Shaping a nanobody against an Hpt domain

A histidine stands out from a helix of the target, an Hpt domain from Eubacteriales. The binder is a nanobody with three binding loops, CDR1 to CDR3. Every structure and every effect on binding described here is a computational prediction, not a measurement.

Target sequence: MTLEQFYDTIGGDYKKTISRLSSEALVKKFVLKYADDRTCLELADAIESQDWSAAFRAAHTLKGIALNLGFDSLYTVSSELTEVLRGGRPLTDMSLWTAVDAGNANIVRAIGEIDA

Starting nanobody: QVQLQESGGGLVQAGGSLRLSCAASGNNYRFVFMGWYRQAPGKEREFVAGIFIDGSTLYADSVKGRFTISRDNAKNTVYLQMNSLKPEDTAVYYCAVLAIDELDGSELYLYWGQGTQVTVSS

The predicted pose of the binder on its target:
């Protein structure tokens, strides 16, 4: 699929992201690199170990990555997760984490389908 | 928060070389991308070259083989070696960085330098 089709698939904003980074080539490079980003794995590990301060930091980092790469659907759910974890508060409802985890998995899968 | 200091611009004859540098400062930041854009009079700002924290690089087609980007992660400094310069390379060159605040997890955004003039005379 094209980079534009990738953004449609993951619920993102292609045109806004191209404008923000001022280069389609740069955007594509960042998108391809996202598949190797460990932030979502660090978030999962922090939640499993109940390290809520680490979970907040990872969720906040993931939100920032999603904002800058135009992953609007992931940004929405990771922003909500960030707010419930703020101040190192324990996560009591796993539905936000499940949504973030699924959103990340969808993006990583779709990256594998982007034309070379 | 993030501050950028650019240097190394100037006037050079066609076929000559210049080396640009940009030092990024800010406590508790991880600079995941550092690079250069340029803007010629009456034209839009365009991407020139970038380097990621893992050392991988990206070049605009117009500069491949002539420009080399590198970075010193300990100093958070990016360098652009510009060889075989052409009059078409004349522009204001802007350092750009993408930074993560490791303490606050703030929004990722491109931070821009003030620009340095590069002029290539024929």

Numbering runs sequentially along each chain, without an antibody scheme. At the start, the binder's Phe33, Phe47, Phe52, Leu58 and Leu98 cover a hydrophobic patch around target Leu26 and Phe30, while binder Asp54 forms a salt bridge with target Lys33.

Do V32Y in CDR1 and S106G in CDR3 leave the nanobody binding better or worse? Far better, the prediction says. Binder Val32 had no lasting contact, whereas the larger Tyr32 reaches target Phe30. Binder Ser106 only grazed target His60, but Gly106 hydrogen-bonds through its backbone to target Thr61, and neighbouring Glu107 now engages that histidine. Aromatic packing and a more pliable loop may both help. Both mutations are kept.

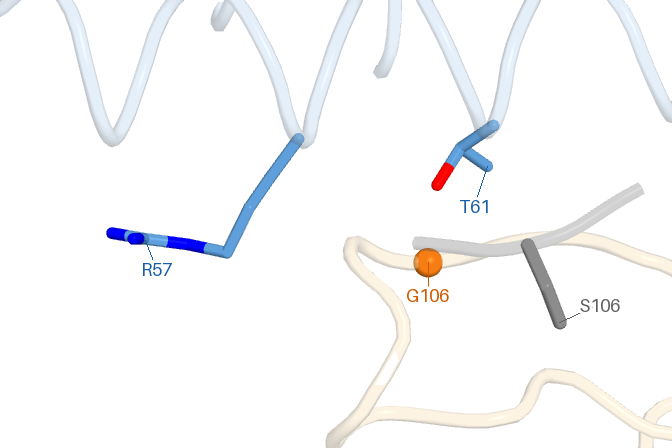
S106G near target Arg57 and Thr61, with the old binder laid onto the new pose, the old side chain gray, the new residue orange and target residues blue. Dashes in these pictures mark polar contacts in a single prediction; the text goes by what most predictions agree on, which may be fewer bonds.

Would Y32F, D54T, S56K and G106N make a better or a worse binder? A far worse one is predicted, with no reliable placement on the target. Binder Asp54 and Ser56 in CDR2 both bonded to target Lys33, so removing the acid and adding a lysine plausibly turns attraction into repulsion. Losing the CDR3 glycine could also cost something.

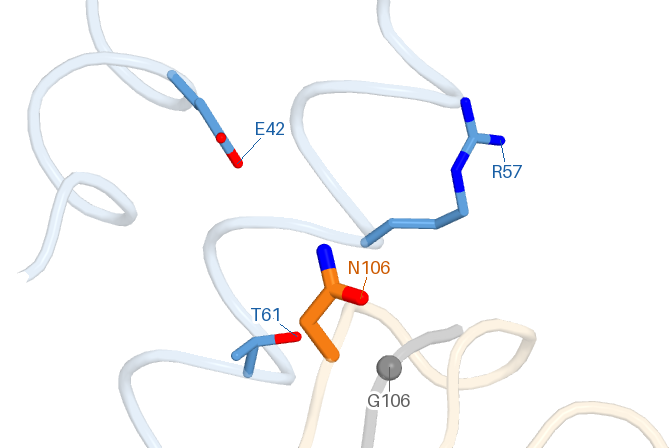
G106N laid onto the earlier design's pose, beside target Glu42, Arg57 and Thr61.

Is the target held more firmly with F33Y and G105P than by the best design so far? No, far less firmly in the model, which settles on no clear complex. Binder Phe33 in CDR1 lay against target Leu26 and Phe30, where a hydroxyl may be unwelcome. Proline may distort the CDR3 backbone where Gly105 bonded to target His60. The trial cannot separate these possibilities.

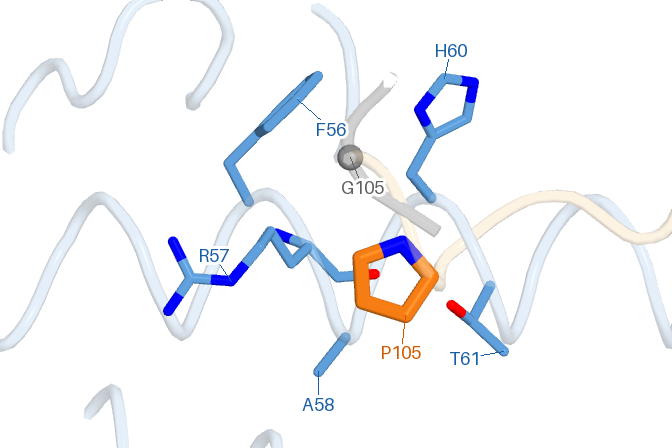
G105P laid onto the earlier design's pose, near target Phe56, Arg57, His60 and Thr61.

How would you class G105Q with L108M, both in CDR3: affinity-enhancing, reducing or neutral? Affinity-reducing, as computed. Binder Gln105 keeps the backbone bond to target His60 and adds packing on target Phe56, while Met108 repeats the leucine's contacts with target Gly64, Ile65 and Asn68. These contacts do not explain the decline.

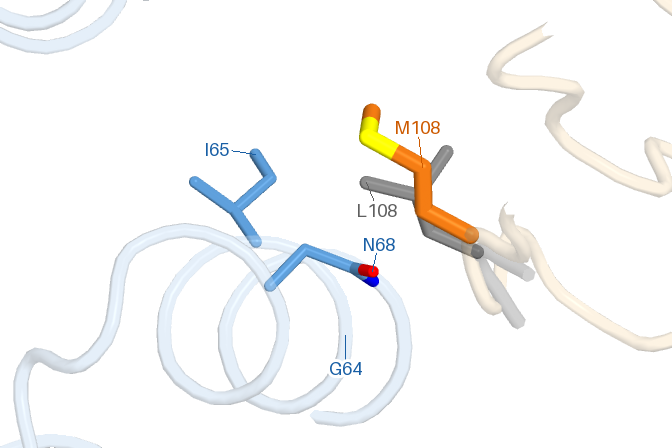
L108M beside target Gly64, Ile65 and Asn68.

What does E107G in CDR3 do to affinity? It raises the predicted affinity greatly. Binder Glu107 leaned on and hydrogen-bonded to target His60, whereas Gly107 bonds through its backbone to target Thr61. Binder Gly106 trades a backbone bond to that threonine for one to the histidine, and binder Tyr32 gains packing on target Ile65. Shedding the side chain probably lets the loop fit the helix more closely. The mutation is carried forward.

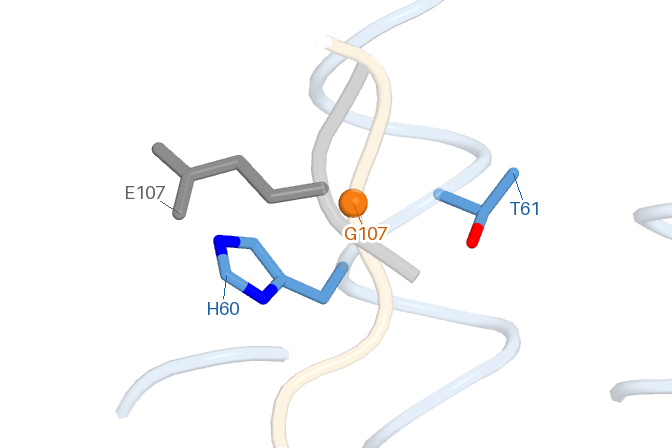
E107G beside target His60 and Thr61.

With F52Q, L58W, L103E and G105Q, is binding better or worse? Far worse, by prediction. In CDR2, Phe52 spanned target Leu26, Lys29, Phe30 and Lys33, but Gln52 only brushes the last of these. Binder Trp58 rests on the lysines and gives up the leucine's hold on target Ala25 and Leu26. The mutated CDR3 residues keep their contacts, though others disappear, including binder Ser56's bond to target Lys33. Uncovering the hydrophobic patch is a likely cause.

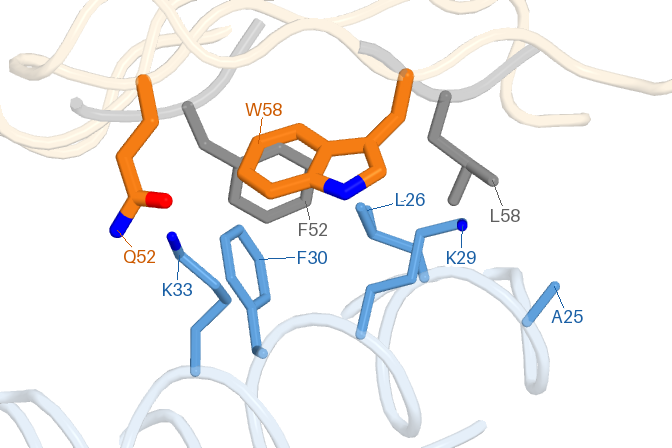
F52Q and L58W among target Ala25, Leu26, Lys29, Phe30 and Lys33.

Do L103D and G105E in CDR3 yield a better or a worse binder? Neither; predicted binding stays comparable. Binder Asp103 loses the leucine's faint touch on target Arg57, and Glu105 adds packing on target Phe56. The loop's backbone bonds reshuffle, and binder Tyr32 gains a hydrogen bond to target Asp37. Gains and losses may cancel, and the pair is not kept.

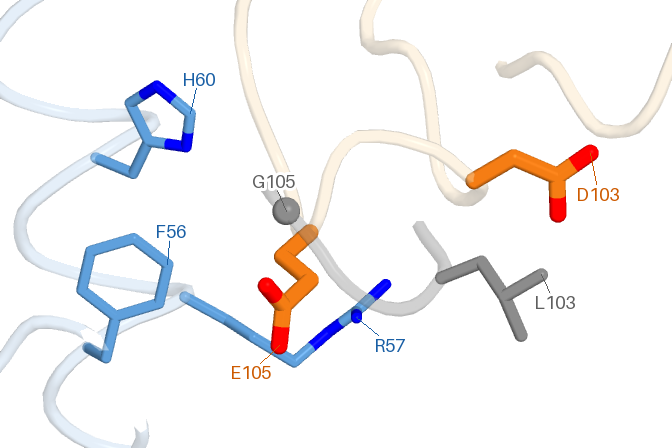
G105E and L103D near target Phe56, Arg57 and His60.

Would Y32M, F52G, L98V and L110P hold the target more firmly? No, the expected hold is far weaker, and no dependable arrangement emerges. Binder Tyr32, Phe52 and Leu98 converged on target Phe30 from all three loops, so smaller or non-aromatic replacements presumably leave it poorly covered. Binder Leu110 had little contact, but proline there could bend CDR3.

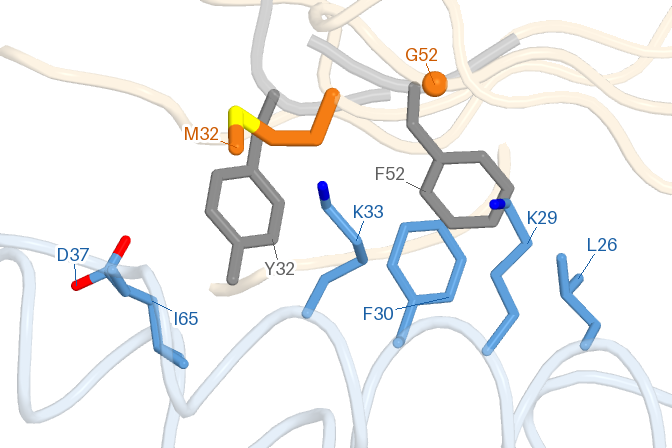
F52G and Y32M with target Leu26, Lys29, Phe30, Lys33, Asp37 and Ile65.

Is L108M on its own affinity-enhancing, reducing or neutral? Neutral, in the prediction. Methionine covers target Gly64 and Ile65 as leucine does, as one might expect of similarly sized hydrophobic residues. This casts suspicion on G105Q in the earlier pairing, although that binder still had Glu107. The leucine stays.

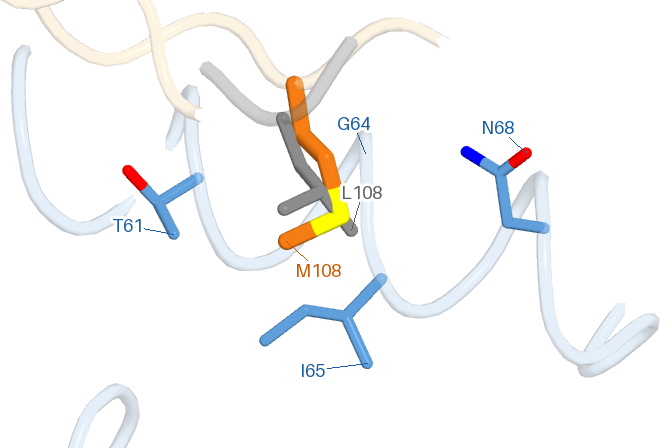
L108M near target Thr61, Gly64, Ile65 and Asn68.

What happens to affinity with G107R? The computed affinity falls sharply, and the binder can no longer be placed with confidence. Binder Gly107 held its backbone against target Thr61, where a long arginine probably cannot fit without displacing the loop. As a lone mutation, this strengthens the case for glycine here.

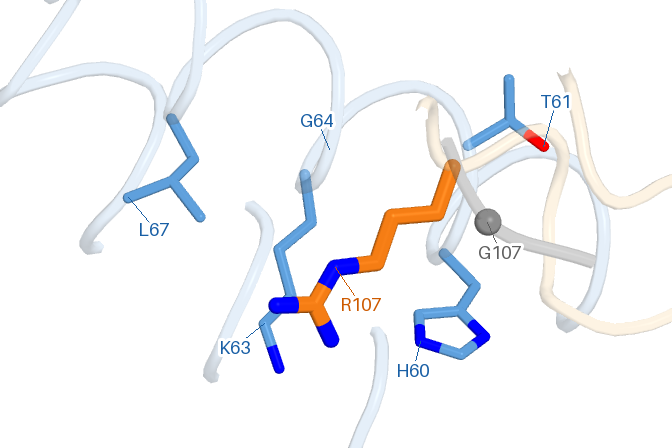
G107R laid onto the earlier design's pose, among target His60, Thr61, Lys63, Gly64 and Leu67.

Do I53G, S56D, L98M and G105E leave binding better or worse than in the best design so far? Better, as modelled. Binder Ser56 hydrogen-bonded to target Lys33, whereas Asp56 forms salt bridges with both target Lys29 and Lys33. Binder Met98 keeps the leucine's packing on target Phe30 and Asn68, Glu105 adds contact with target Phe56, and position 53 stays off the interface. Framework Arg45 also gains a bond to the backbone of target Arg20. Charge pairing is an appealing explanation, but no mutation is isolated. All four are kept.

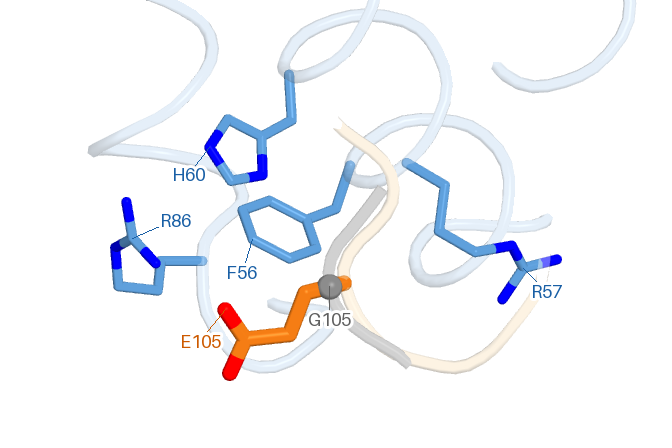
G105E near target Phe56, Arg57, His60 and Arg86.

Would you expect a better or a worse binder from D56N and G107D? The prediction is a far worse one. Neutral Asn56 loses the salt bridges and merely skims the target's lysines. Binder Asp107 engages target His60 in place of the backbone bond to target Thr61, much as Glu107 did. Binder Leu108 gains a backbone bond to target Asn68, while framework Arg45 loses its bond. Either mutation could be responsible.

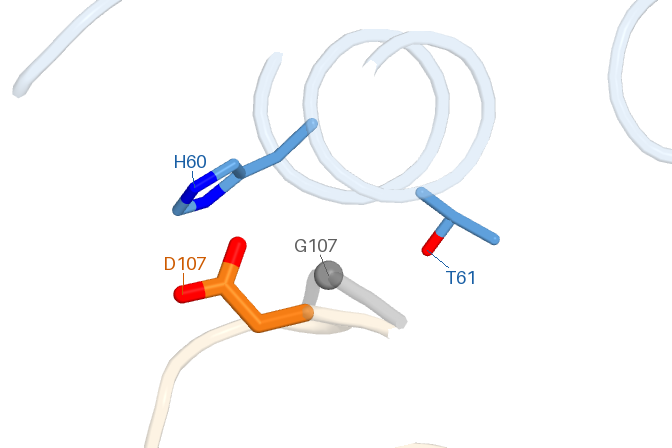
G107D beside target His60 and Thr61.

Do D104E and Y109N in CDR3 tighten the hold on the target? No, the modelled hold is about as firm. Either acid at binder position 104 only grazes target Phe56 and Arg57, and Asn109 loses the tyrosine's marginal contact with target His60. Both positions seem peripheral, and neither mutation is kept.

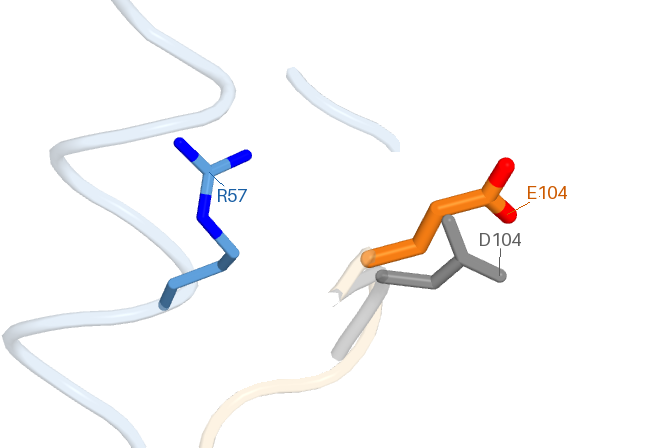
D104E beside target Arg57.

Where do D104F and L108K together belong: affinity-enhancing, reducing or neutral? They are predicted to be strongly affinity-reducing. Binder Phe104 loses even the aspartate's light contact. Binder Leu108 lay on target Gly64 and Asn68, while Lys108 packs against target Ile65, bonds through its backbone to that asparagine and forms a salt bridge with target Asp37. The contacts look favorable and do not explain the result, though partly burying a charge may cost more than the bridge repays.

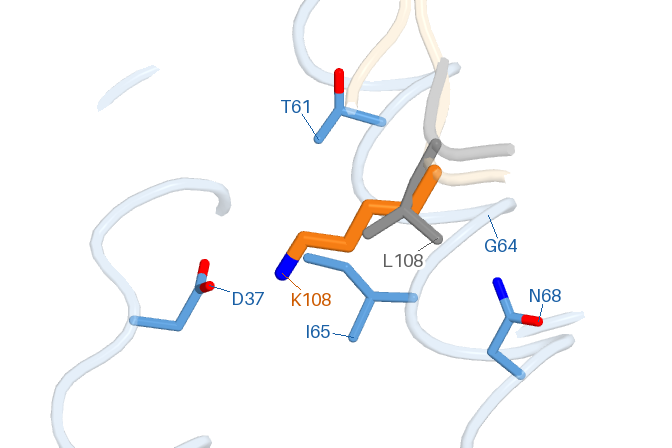
L108K among target Asp37, Thr61, Gly64, Ile65 and Asn68.

What does E105I do to affinity? Nothing meaningful; predicted affinity holds steady. Binder Ile105 keeps the packing on target Phe56 and the backbone bond to target His60, and also leans on that histidine. The negative charge therefore appears dispensable, though Glu105 remains in the design.

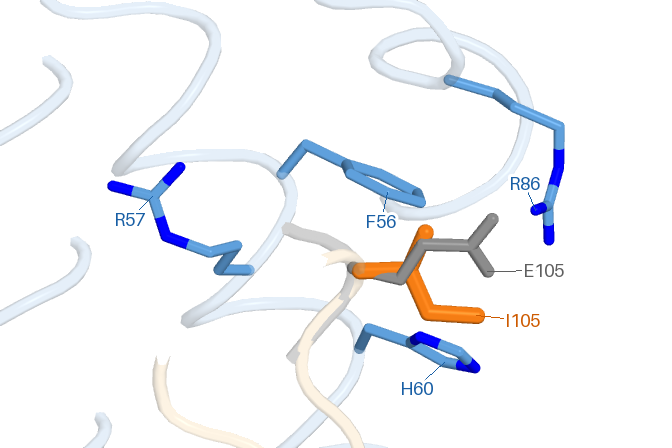
E105I near target Phe56, Arg57, His60 and Arg86.

Is binding better or worse after Y32R, D101P, L103P and G107P? Worse, the model says, and the binder shifts position. Its Arg32 loses the tyrosine's packing on target Phe30 and Ile65, and Pro107 loses the bond to target Thr61. New contacts appear, including binder Pro101 with target His60, Pro103 with target Phe56 and His60, and Asp104 with target Arg86. They apparently fail to compensate.

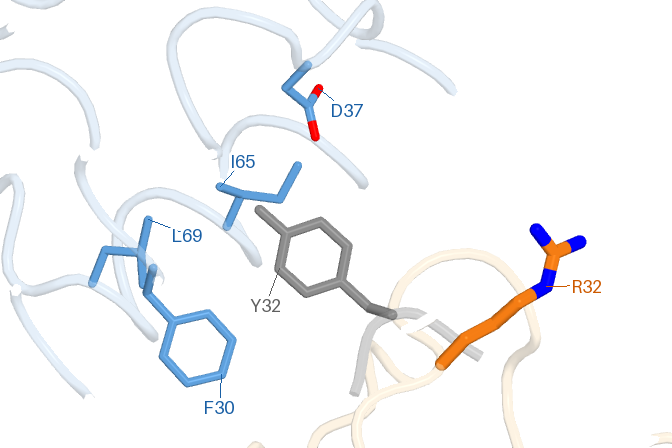
Y32R near target Phe30, Asp37, Ile65 and Leu69.

Does L58Y in CDR2 make a better or a worse binder? Neither; it is predicted to be comparable. Tyrosine covers target Ala25, Leu26 and Lys29 as leucine does, while binder Phe52 and Asp56 each lose some packing. There seems to be room for a ring but no reward for it, and the leucine stays.

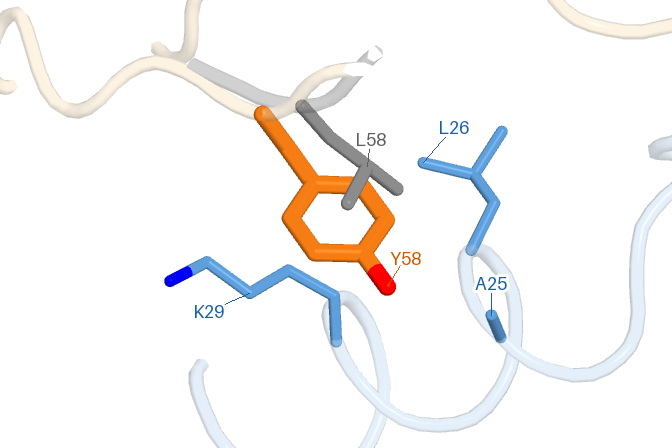
L58Y beside target Ala25, Leu26 and Lys29.

Is the target bound more firmly with F52L, D56Y, G107K and L110V? No, far less firmly by prediction, with no trustworthy complex to inspect. The binder gives up its ring over target Leu26 and Phe30, an acid by the lysines and the glycine against target Thr61. Any of these could matter, probably more than trimming the lightly engaged binder Leu110.

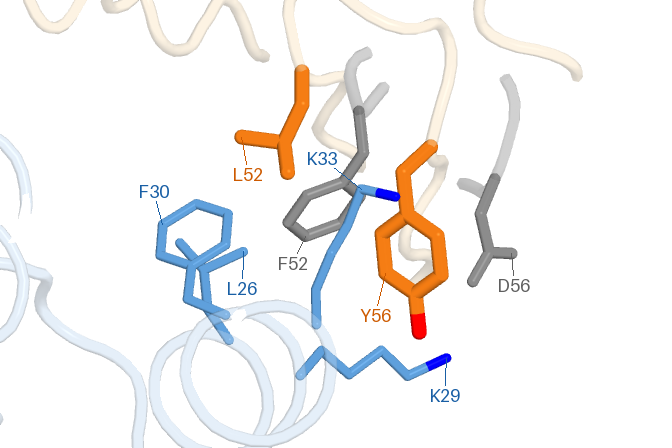
F52L and D56Y with target Leu26, Lys29, Phe30 and Lys33.

Would you call F33L, D56S, L58D and G107D affinity-enhancing, reducing or neutral? Strongly reducing, as computed, and the binding geometry is uncertain. Judging from the earlier contacts, binder Leu33 and Asp58 would cover the patch around target Leu26 less well, Ser56 cannot form salt bridges, and Asp107 may crowd the loop. Their separate effects are unknown.

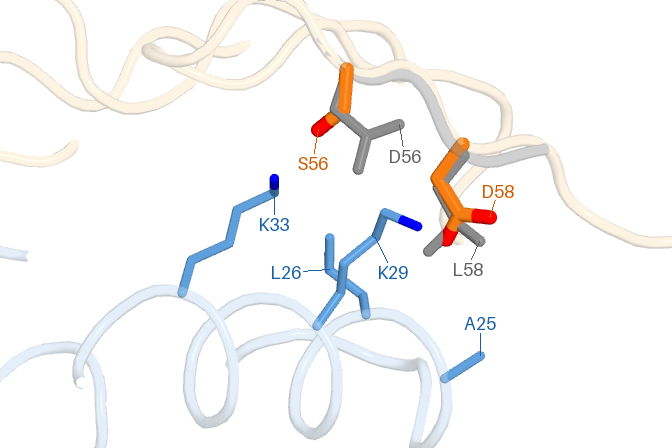
L58D and D56S laid onto the earlier design's pose, near target Ala25, Leu26, Lys29 and Lys33.

The best design overall carries V32Y, I53G, S56D, L98M, G105E, S106G and E107G. It is predicted to bind far better than the starting nanobody, and its interface is modelled with confidence.

Final nanobody: QVQLQESGGGLVQAGGSLRLSCAASGNNYRFYFMGWYRQAPGKEREFVAGIFGDGDTLYADSVKGRFTISRDNAKNTVYLQMNSLKPEDTAVYYCAVMAIDELDEGGLYLYWGQGTQVTVSS

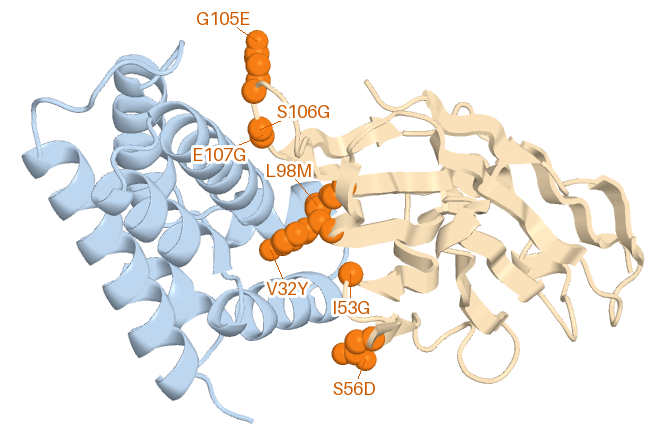
The whole final complex, with the target pale blue, the binder pale orange and side chains that differ from the start as orange spheres.

The predictions favor a binder that covers target Leu26 and Phe30 with aromatic and other hydrophobic side chains. Binder Tyr32, Phe33 and Phe52 supply the rings, supported by leucine or tyrosine at 58 and leucine or methionine at 98. Framework Tyr37, Arg45 and Phe47, never mutated here, extend the interface along target Arg20 to Ser23. Beside the patch, target Lys29 and Lys33 appear to want acids, which binder Asp54 and Asp56 provide.

At target His60 and Thr61, the predictions favor a close approach by the CDR3 backbone. Glycine at binder position 107 has the clearest support, while Gly106 arrived together with Tyr32 and shares its credit. Binder position 105 accepts glutamate or isoleucine, and 108 accepts leucine or methionine. The main thing to avoid is a side chain at binder position 107. Combined mutations also argue against stripping the aromatic rings, removing the acids, placing lysine at 56 or 108, and adding prolines to CDR3.